# Substitutions in an antibody Fv against an acyl-CoA thioesterase

The target, an acyl-CoA thioesterase from Azovibrio restrictus: MPKEENMFGDIFGGWVMAHVDLAGGVEAMRYSRGRVATVAVNAFQFHQPVSSGDVVSFYARVLSVGRTSMTIAVEVYAERHPQNPVTVKVTEATLTYVAMGPDGNKRDVPRENA

The starting antibody Fv: VH: QVQLVQSGAEVKKPGESVKVSCKASGYTFTNYNMHWVRQAPGQGLEWMGWINPDDGVTQYNEKFKGRVTITADKSTSTAYMELSSLRSEDTAVYYCARLFLNTAYWGQGTTVTVSS VL: DIQMTQSPSSLSASVGDRVTITCKASQNIYRFLAWYQQKPGKAPKLLISSASTLASGVPSRFSGSGSGTDFTLTISSLQPEDFATYFCQQDRRLRLTFGQGTKVEIK

Here is the predicted structure of the unmutated complex.
């Protein structure tokens, strides 16, 4: 049987995108001190694929804040060769989240978070 | 090309106010925060605050809260920083900067001198 | 607030020297650190973003490393145009903070 080839980008891309959204959402929840909802993936760039055995790290930060919204950058790094690690950037993304109130409506992002 | 062009040098007396402008070109003004950073003679860089030009949301360094106001005019793609109740220690070069991801664009700086 | 401490405050070096400048953050900033070069009378110029990413047009003798709280800028072979002040800056938070600067002087 010929070797089975998956769409490498689809399989690893979907996993990466889901974890990018999780990391961005956690950062947005911490910044706004409450529930958030994802409203946009503004940019998403794959630089290198993720390989089996990589240690993958997701780093998030707030890029901009509007009245109810937050734009979050997420950078994704893979560490290869654990005995002699080489760290490479595999993905970067920009996402927009909105702060959500307990009633399901948008709420203001607290202005004194820093 | 992204450009940030600031207003000219100012000489002020203690207790007065100064308003520095920063005209942006070469990009969509409302898509990026604008930061204001100052540098006193022989000193390091000191962040003053930022504005989101789209909806006017700001955040200020607490050192300057009550004295600094940052605004933006969408129609002219111009950000402003006003510092009131000036003191001699406010003598500095004031920069606007668009700092986003892996890029940085700085205005040329505006020298404000506060002297009695 | 995240405090950024640079070391050394100044150094003297000759053309061709390897120069190393360190920057320590008071809390984990992951890889969200930039390095700037500033010459007298000029705005800061971005050298390195995200701890190790070289900015466009910056010579390859500049490199950055580190993550977490400890970061290093290295100039592998100092050139005459590299005599300047260097700043680190964290952008983990929108409330930006800068190191106090490291002045690199001719020996």
């Amino acid at each position: 049987m010929p070797k089975e080839e998956n769409m490498f980008g689809d399989i690893f891309g979907g996993w990466v995108m889901a974890h990018v959204d999780l990391a961005g959402g956690v950062e947005a929840m911490r910044y706004s001190r409450g529930r958030v909802a994802t409203v946009a993936v503004n940019a998403f760039q794959f630089h290198q694929p993720v390989s089996s055995g990589d240690v993958v790290s997701f780093y998030a930060r707030v890029l901009s804040v509007g009245r109810t919204s937050m734009t979050i950058a997420v950078e994704v790094y893979a560490e290869r060769h654990p005995q002699n690690p080489v760290t490479v950037k595999v993905t970067e993304a920009t996402l927009t989240y909105v702060a959500m109130g307990p009633d399901g409506n948008k709420r203001d992002v607290p202005r004194e978070n820093a | 090309q992204v450009q940030l062009v600031q207003s000219g040098a100012e000489v002020k007396k203690p207790g007065e106010s100064v308003k520095v402008s920063c005209k942006a070109s070469g990009y969509t003004f409302t898509n990026y925060n604008m930061h204001w950073v100052r540098q006193a003679p022989g000193q390091g860089l000191e962040w003053m605050g930022w504005i989101n030009p789209d909806d006017g949301v700001t955040q200020y360094n607490e050192k300057f809260k009550g004295r600094v106001t940052i605004t933006a005019d969408k129609s002219t793609s111009t950000a402003y920083m006003e510092l009131s109740s000036l003191r001699s220690e406010d003598t500095a070069v004031y920069y606007c900067a668009r700092l986003f991801l892996n890029t940085a664009y700085w205005g040329q700086g505006t020298t404000v001198t506060v002297s009695s | 607030d995240i405090q950024m401490t640079q070391s050394p405050s100044s150094l003297s070096a000759s053309v061709g020297d390897r120069v190393t400048i360190t920057c320590k953050a008071s809390q984990n900033i992951y890889r969200f650190l930039a390095w700037y070069q500033q010459k007298p009378g000029k705005a800061p110029k971005l050298l390195i973003s995200s701890a190790s990413t070289l900015a466009s047009g910056v010579p390859s003798r500049f490199s950055g490393s580190g993550s977490g709280t400890d970061f290093t800028l290295t100039i592998s072979s100092l050139q005459p145009e590299d005599f300047a002040t260097y700043f680190c800056q964290q952008d983990r938070r929108l409330r930006l903070t800068f190191g106090q600067g490291t002045k690199v002087e001719i020996k």

The site centred on the target's strand residues Y59 to V65 and the loop at G66 and R67. Around them lay strand residues E75 and Y77, helical E27, and the C-terminal tail.

All structures and binding outcomes here were computed predictions, with no experimental measurements behind them. Numbering is sequential along each chain rather than following an antibody scheme. Each trial modified the incumbent, the best design up to that point.

## Trial 1: heavy-chain D55Y and light-chain L94N

Heavy-chain D55, in CDR-H2, touched target G66 and hydrogen-bonded to the R67 backbone. Light-chain L94, in CDR-L3, rested on target V62, L63 and S64. The prediction was that D55Y with L94N greatly weakened binding. No reliable pose emerged. Added bulk or lost hydrophobic contact could have been responsible, but the two were not separated.

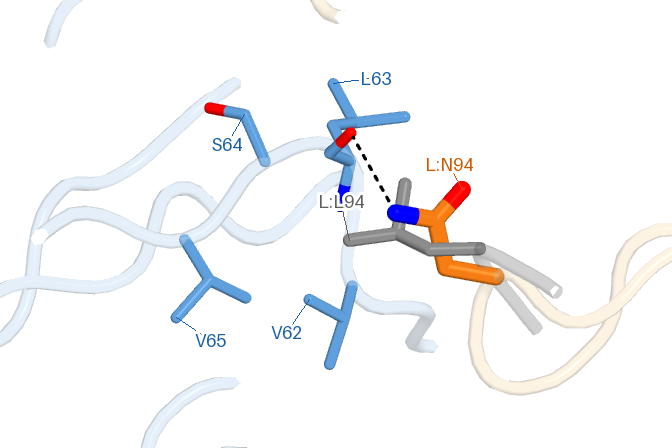
Light-chain L94N beside target V62, L63, S64 and V65, with the old side chain gray, the new one orange and the target blue. In every panel, a dashed line is a polar contact in that particular model; only those that persist from model to model count as bonds in the text.

## Trial 2: light-chain F32I

Light-chain F32, in CDR-L1, lay against target Y59, A60, R61 and E75. The binder carrying F32I roughly matched the incumbent in predicted binding and was not kept. Of those partners, isoleucine retained only R61, suggesting that the ring's broad coverage was dispensable.

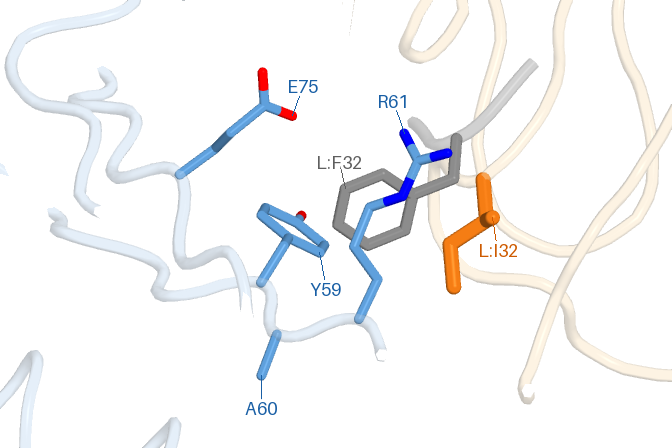
Light-chain F32I with target Y59, A60, R61 and E75.

## Trial 3: heavy-chain Q59N

Heavy-chain Q59, in CDR-H2, grazed target Y31, N113 and A114. As far as modelled binding went, Q59N was about neutral and was set aside. Asparagine hydrogen-bonded to the target R111 backbone, but a bond to a probably mobile tail may have been worth little.

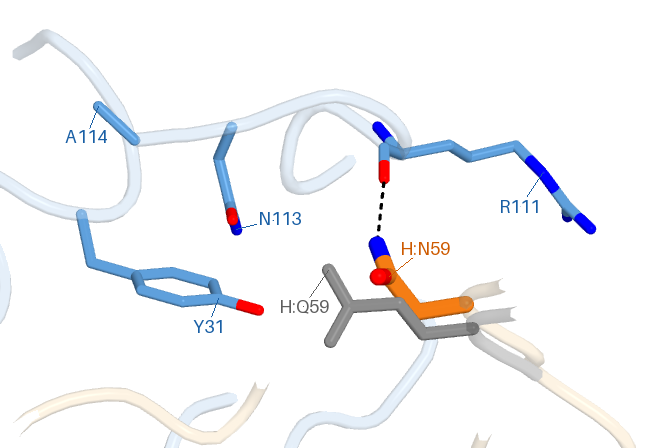
Heavy-chain Q59N with target Y31, R111, N113 and A114.

## Trial 4: light-chain F32Y

This substitution added a hydroxyl to the ring touching target Y59, A60, R61 and E75. If tested, F32Y would be expected to fall far behind the incumbent. The binder could not be placed with confidence, perhaps because the hydroxyl lacked room or a hydrogen-bonding partner.

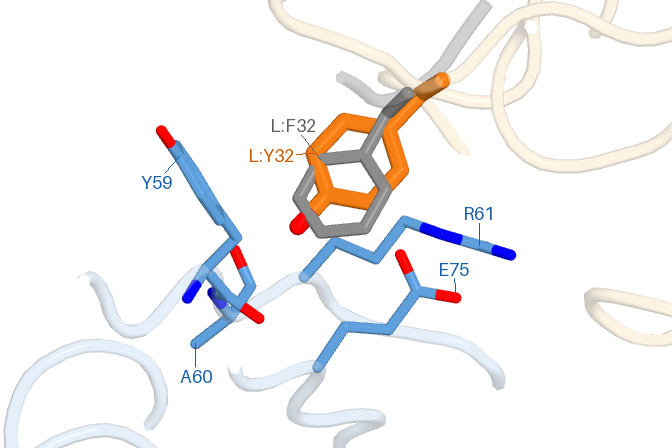
Light-chain F32Y with target Y59, A60, R61 and E75.

## Trial 5: heavy-chain N33R

Heavy-chain N33, in CDR-H1, hydrogen-bonded to the target L63 backbone and touched S64. With N33R, the complex was predicted to form far less readily. Its geometry was uncertain, but arginine was plausibly too long to sit so near the strand.

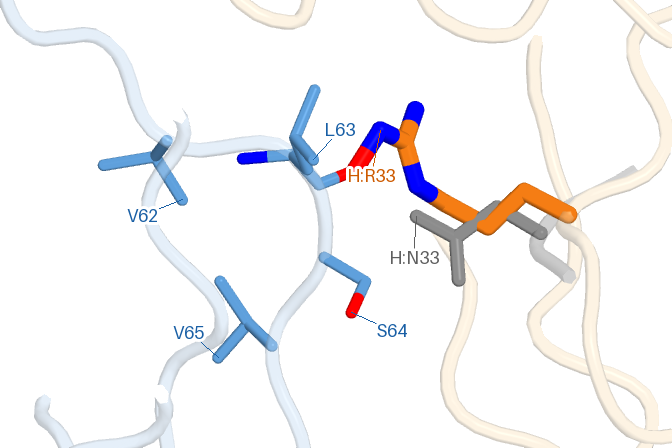
Heavy-chain N33R with target V62, L63, S64 and V65.

## Trial 6: light-chain R31H and L94Y

Light-chain R31, in CDR-L1, leaned on and hydrogen-bonded to target Y77, while light-chain L94 covered target V62 to S64. Together, R31H and L94Y were expected to weaken binding severely. No trustworthy pose resulted. Histidine may have lacked reach, or tyrosine may have crowded the strand.

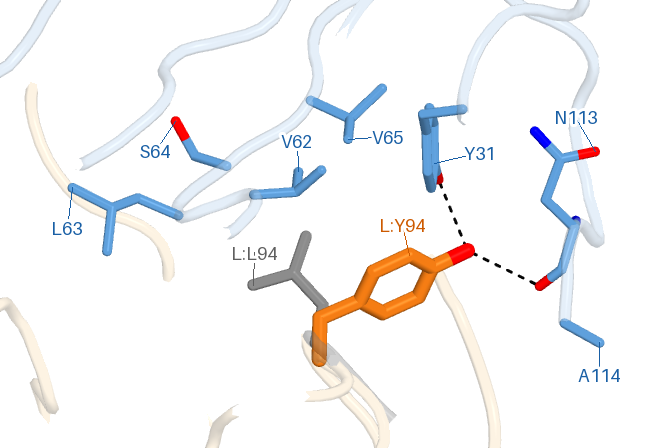
Light-chain L94Y with target Y31, V62 to V65, N113 and A114.

## Trial 7: heavy-chain F100Y

Heavy-chain F100, in CDR-H3, sat against target L63. The binder carrying F100Y outperformed the starting design in predicted binding and became the incumbent. Tyrosine kept that contact. Elsewhere, light-chain R92 gained a hydrogen bond to the target A60 backbone, and light-chain R93 met target A114. The hydroxyl had no evident partner, so a subtle reseating may have helped.

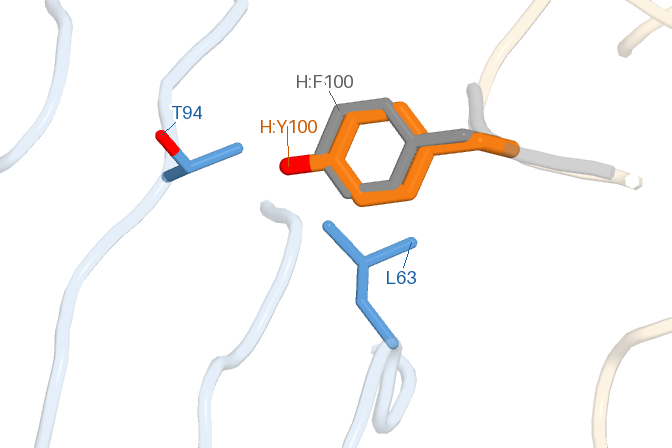
Heavy-chain F100Y with target L63 and T94.

## Trial 8: light-chain R93P

Light-chain R93, in CDR-L3, formed a salt bridge with target E27 and touched A114. For computed binding, R93P was strongly detrimental. Proline only brushed target Y31, and heavy-chain Q59 and light-chain R95 lost contacts with the target's tail. Both the missing charge and a constrained loop could have contributed.

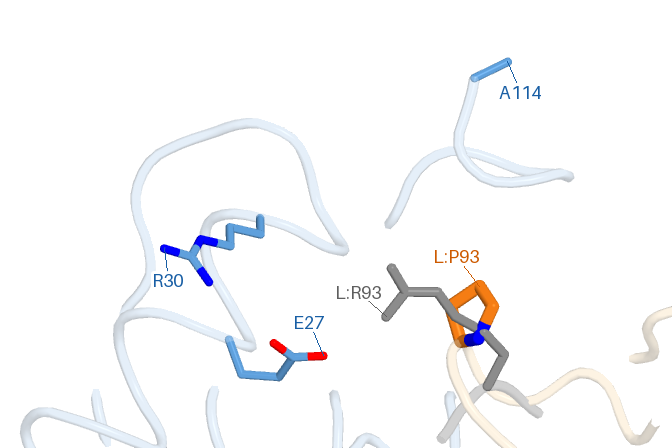
Light-chain R93P with target E27, R30 and A114.

## Trial 9: heavy-chain Y100F and light-chain T53D

Heavy-chain Y100 rested on target L63, while light-chain T53, in CDR-L2, scarcely reached target K89. In a test, Y100F with T53D would be expected to trail the incumbent. Phenylalanine still touched L63, but the contacts gained in trial 7 disappeared. Aspartate formed a salt bridge with K89 while approaching the like-charged target E92. The reversion probably cost something, and aspartate's own effect remained unresolved.

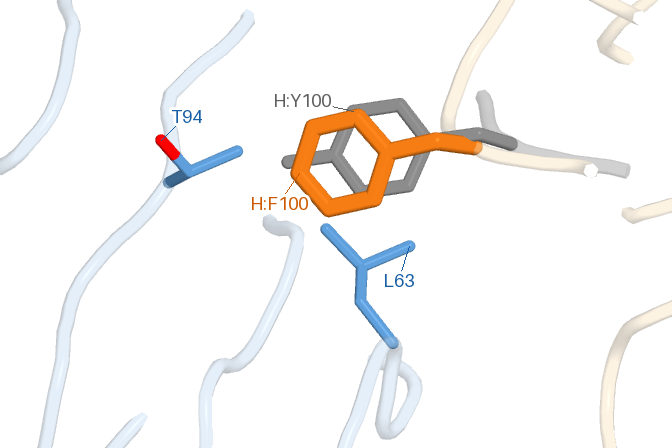
Heavy-chain Y100F with target L63 and T94.

## Trial 10: heavy-chain N102S and light-chain Y30E

Heavy-chain N102, in CDR-H3, skimmed target K89 and E92, and light-chain Y30, in CDR-L1, touched target Y59. With N102S and Y30E, the complex was predicted to form more readily, and both were carried forward. Serine made no persistent contact, while glutamate stayed against Y59. The contacts did not explain the gain or show which substitution supplied it.

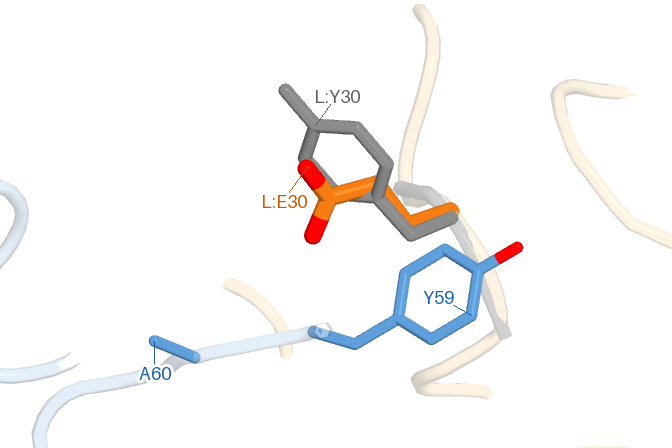
Light-chain Y30E with target Y59 and A60.

## Trial 11: heavy-chain N33D

In this incumbent, heavy-chain N33 simply rested against target S64. N33D was predicted to strengthen binding and was kept. Aspartate hydrogen-bonded to S64, and light-chain L94 gained contact with target V65. A short hydrogen-bond acceptor apparently suited a spot where the long, positive arginine had not.

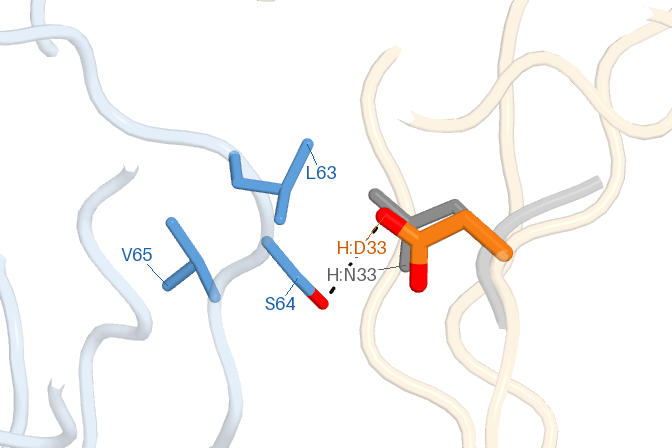
Heavy-chain N33D with target L63, S64 and V65.

## Trial 12: light-chain R31N and F32V

Light-chain R31 now touched target Y59 and Y77, and light-chain F32 covered target Y59, A60 and R61. Carrying R31N and F32V, the binder fell far short of the incumbent in modelled binding. No dependable arrangement emerged. Shortening both neighbours may have removed too much packing surface.

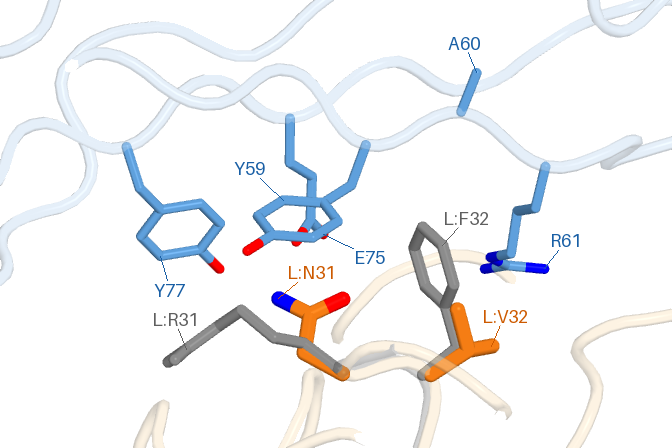
Light-chain F32V and R31N, laid onto the earlier design's pose, with target Y59, A60, R61, E75 and Y77.

## Trial 13: heavy-chain N52D

Heavy-chain N52, in CDR-H2, hydrogen-bonded to the target V65 backbone. As for predicted binding, N52D was highly detrimental, and the pose was unresolved. If asparagine had donated its bond to a backbone carbonyl, charged aspartate could not have replaced it.

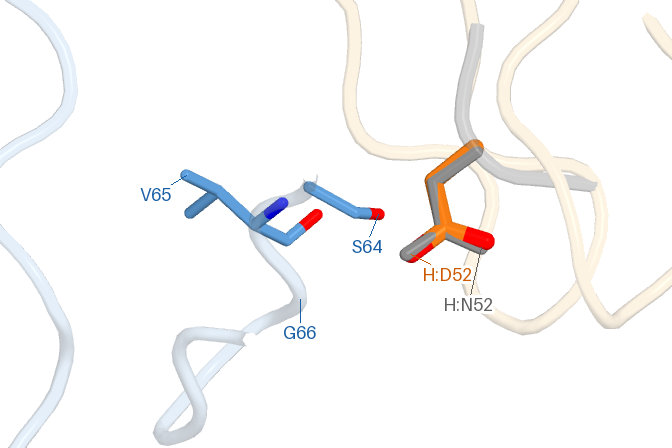
Heavy-chain N52D, laid onto the earlier design's pose, with target S64, V65 and G66.

## Trial 14: light-chain E30Q and L94V

Light-chain E30 touched target Y59, and light-chain L94 reached target Y31, V62, L63 and V65. If tested, E30Q with L94V would be expected to finish about level with the incumbent, which stayed. Glutamine kept Y59 and bonded to the target A60 backbone. Valine retained only Y31 and V62, and heavy-chain D33 lost its bond to target S64. Gains and losses may have cancelled.

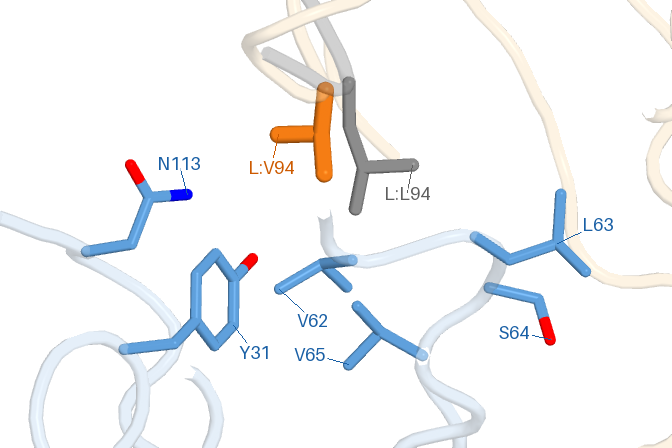
Light-chain L94V with target Y31, V62 to V65 and N113.

## Trial 15: heavy-chain D55P

Heavy-chain D55 still touched target G66 and bonded to the R67 backbone. With D55P, the complex was predicted to form about as readily, so the incumbent stood. Proline nestled against both residues, perhaps compensating for the lost hydrogen bond.

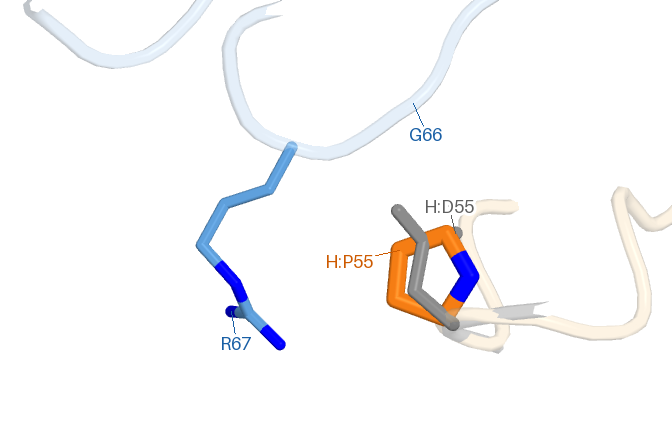
Heavy-chain D55P with target G66 and R67.

## Trial 16: light-chain L94V

This substitution alone shortened the leucine touching target Y31, V62, L63 and V65. The prediction was that L94V left binding essentially unchanged, and it was not adopted. Valine lost L63 and V65, but heavy-chain W50 picked up V65, possibly offsetting the loss.

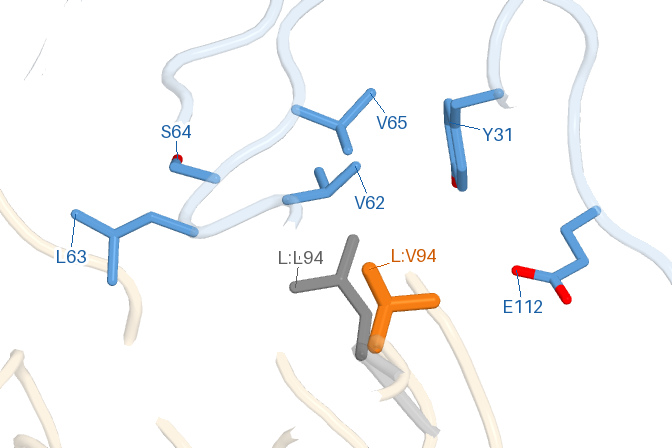
Light-chain L94V with target Y31, V62 to V65 and E112.

## Trial 17: light-chain D91E

Light-chain D91, in CDR-L3, held target R61 through packing, a salt bridge and a hydrogen bond from its own backbone. The binder carrying D91E approximately matched the incumbent in computed binding and was not retained. Of those three, only the backbone bond survived, suggesting that the salt bridge was not essential.

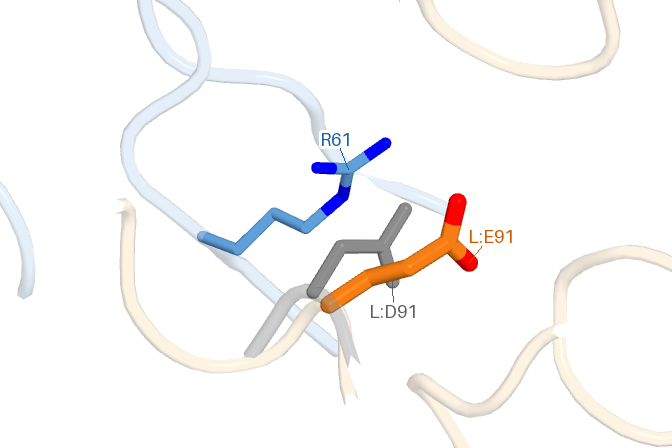
Light-chain D91E with target R61.

## The overall best design

The design from trial 11 was best, with predicted binding far better than the start. It carried heavy-chain N33D, F100Y and N102S, and light-chain Y30E.

Its sequence: VH: QVQLVQSGAEVKKPGESVKVSCKASGYTFTNYDMHWVRQAPGQGLEWMGWINPDDGVTQYNEKFKGRVTITADKSTSTAYMELSSLRSEDTAVYYCARLYLSTAYWGQGTTVTVSS VL: DIQMTQSPSSLSASVGDRVTITCKASQNIERFLAWYQQKPGKAPKLLISSASTLASGVPSRFSGSGSGTDFTLTISSLQPEDFATYFCQQDRRLRLTFGQGTKVEIK

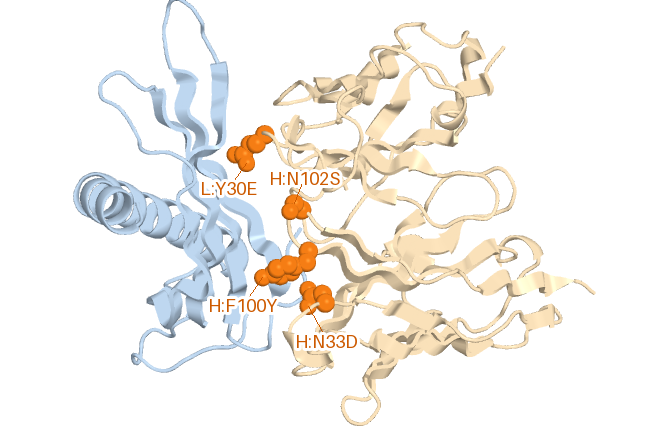
The whole final complex, with the target pale blue, the binder pale orange and side chains differing from the start as orange spheres.

## What this target wants from a binder

Along target L63 to V65, the predictions favored aspartate at heavy-chain 33, asparagine at heavy-chain 52 and tyrosine at heavy-chain 100. A moderate aliphatic side chain, leucine or valine, suited light-chain 94. Beside the target loop, heavy-chain 55 accepted aspartate or proline.

Around target Y59, R61 and Y77, they favored keeping light-chain R31, with phenylalanine or isoleucine at light-chain 32 and either acidic residue at light-chain 91. Light-chain E30 and heavy-chain S102 were supported only as a pair.

The predictions argued against heavy-chain N33R and N52D and light-chain F32Y and R93P individually. Heavy-chain D55Y with light-chain L94N also fared very poorly, as did the light-chain pairs R31H with L94Y and R31N with F32V, though no member could be blamed alone. Overall, they favored modest changes that preserved packing and matched hydrogen-bond partners along the target strand.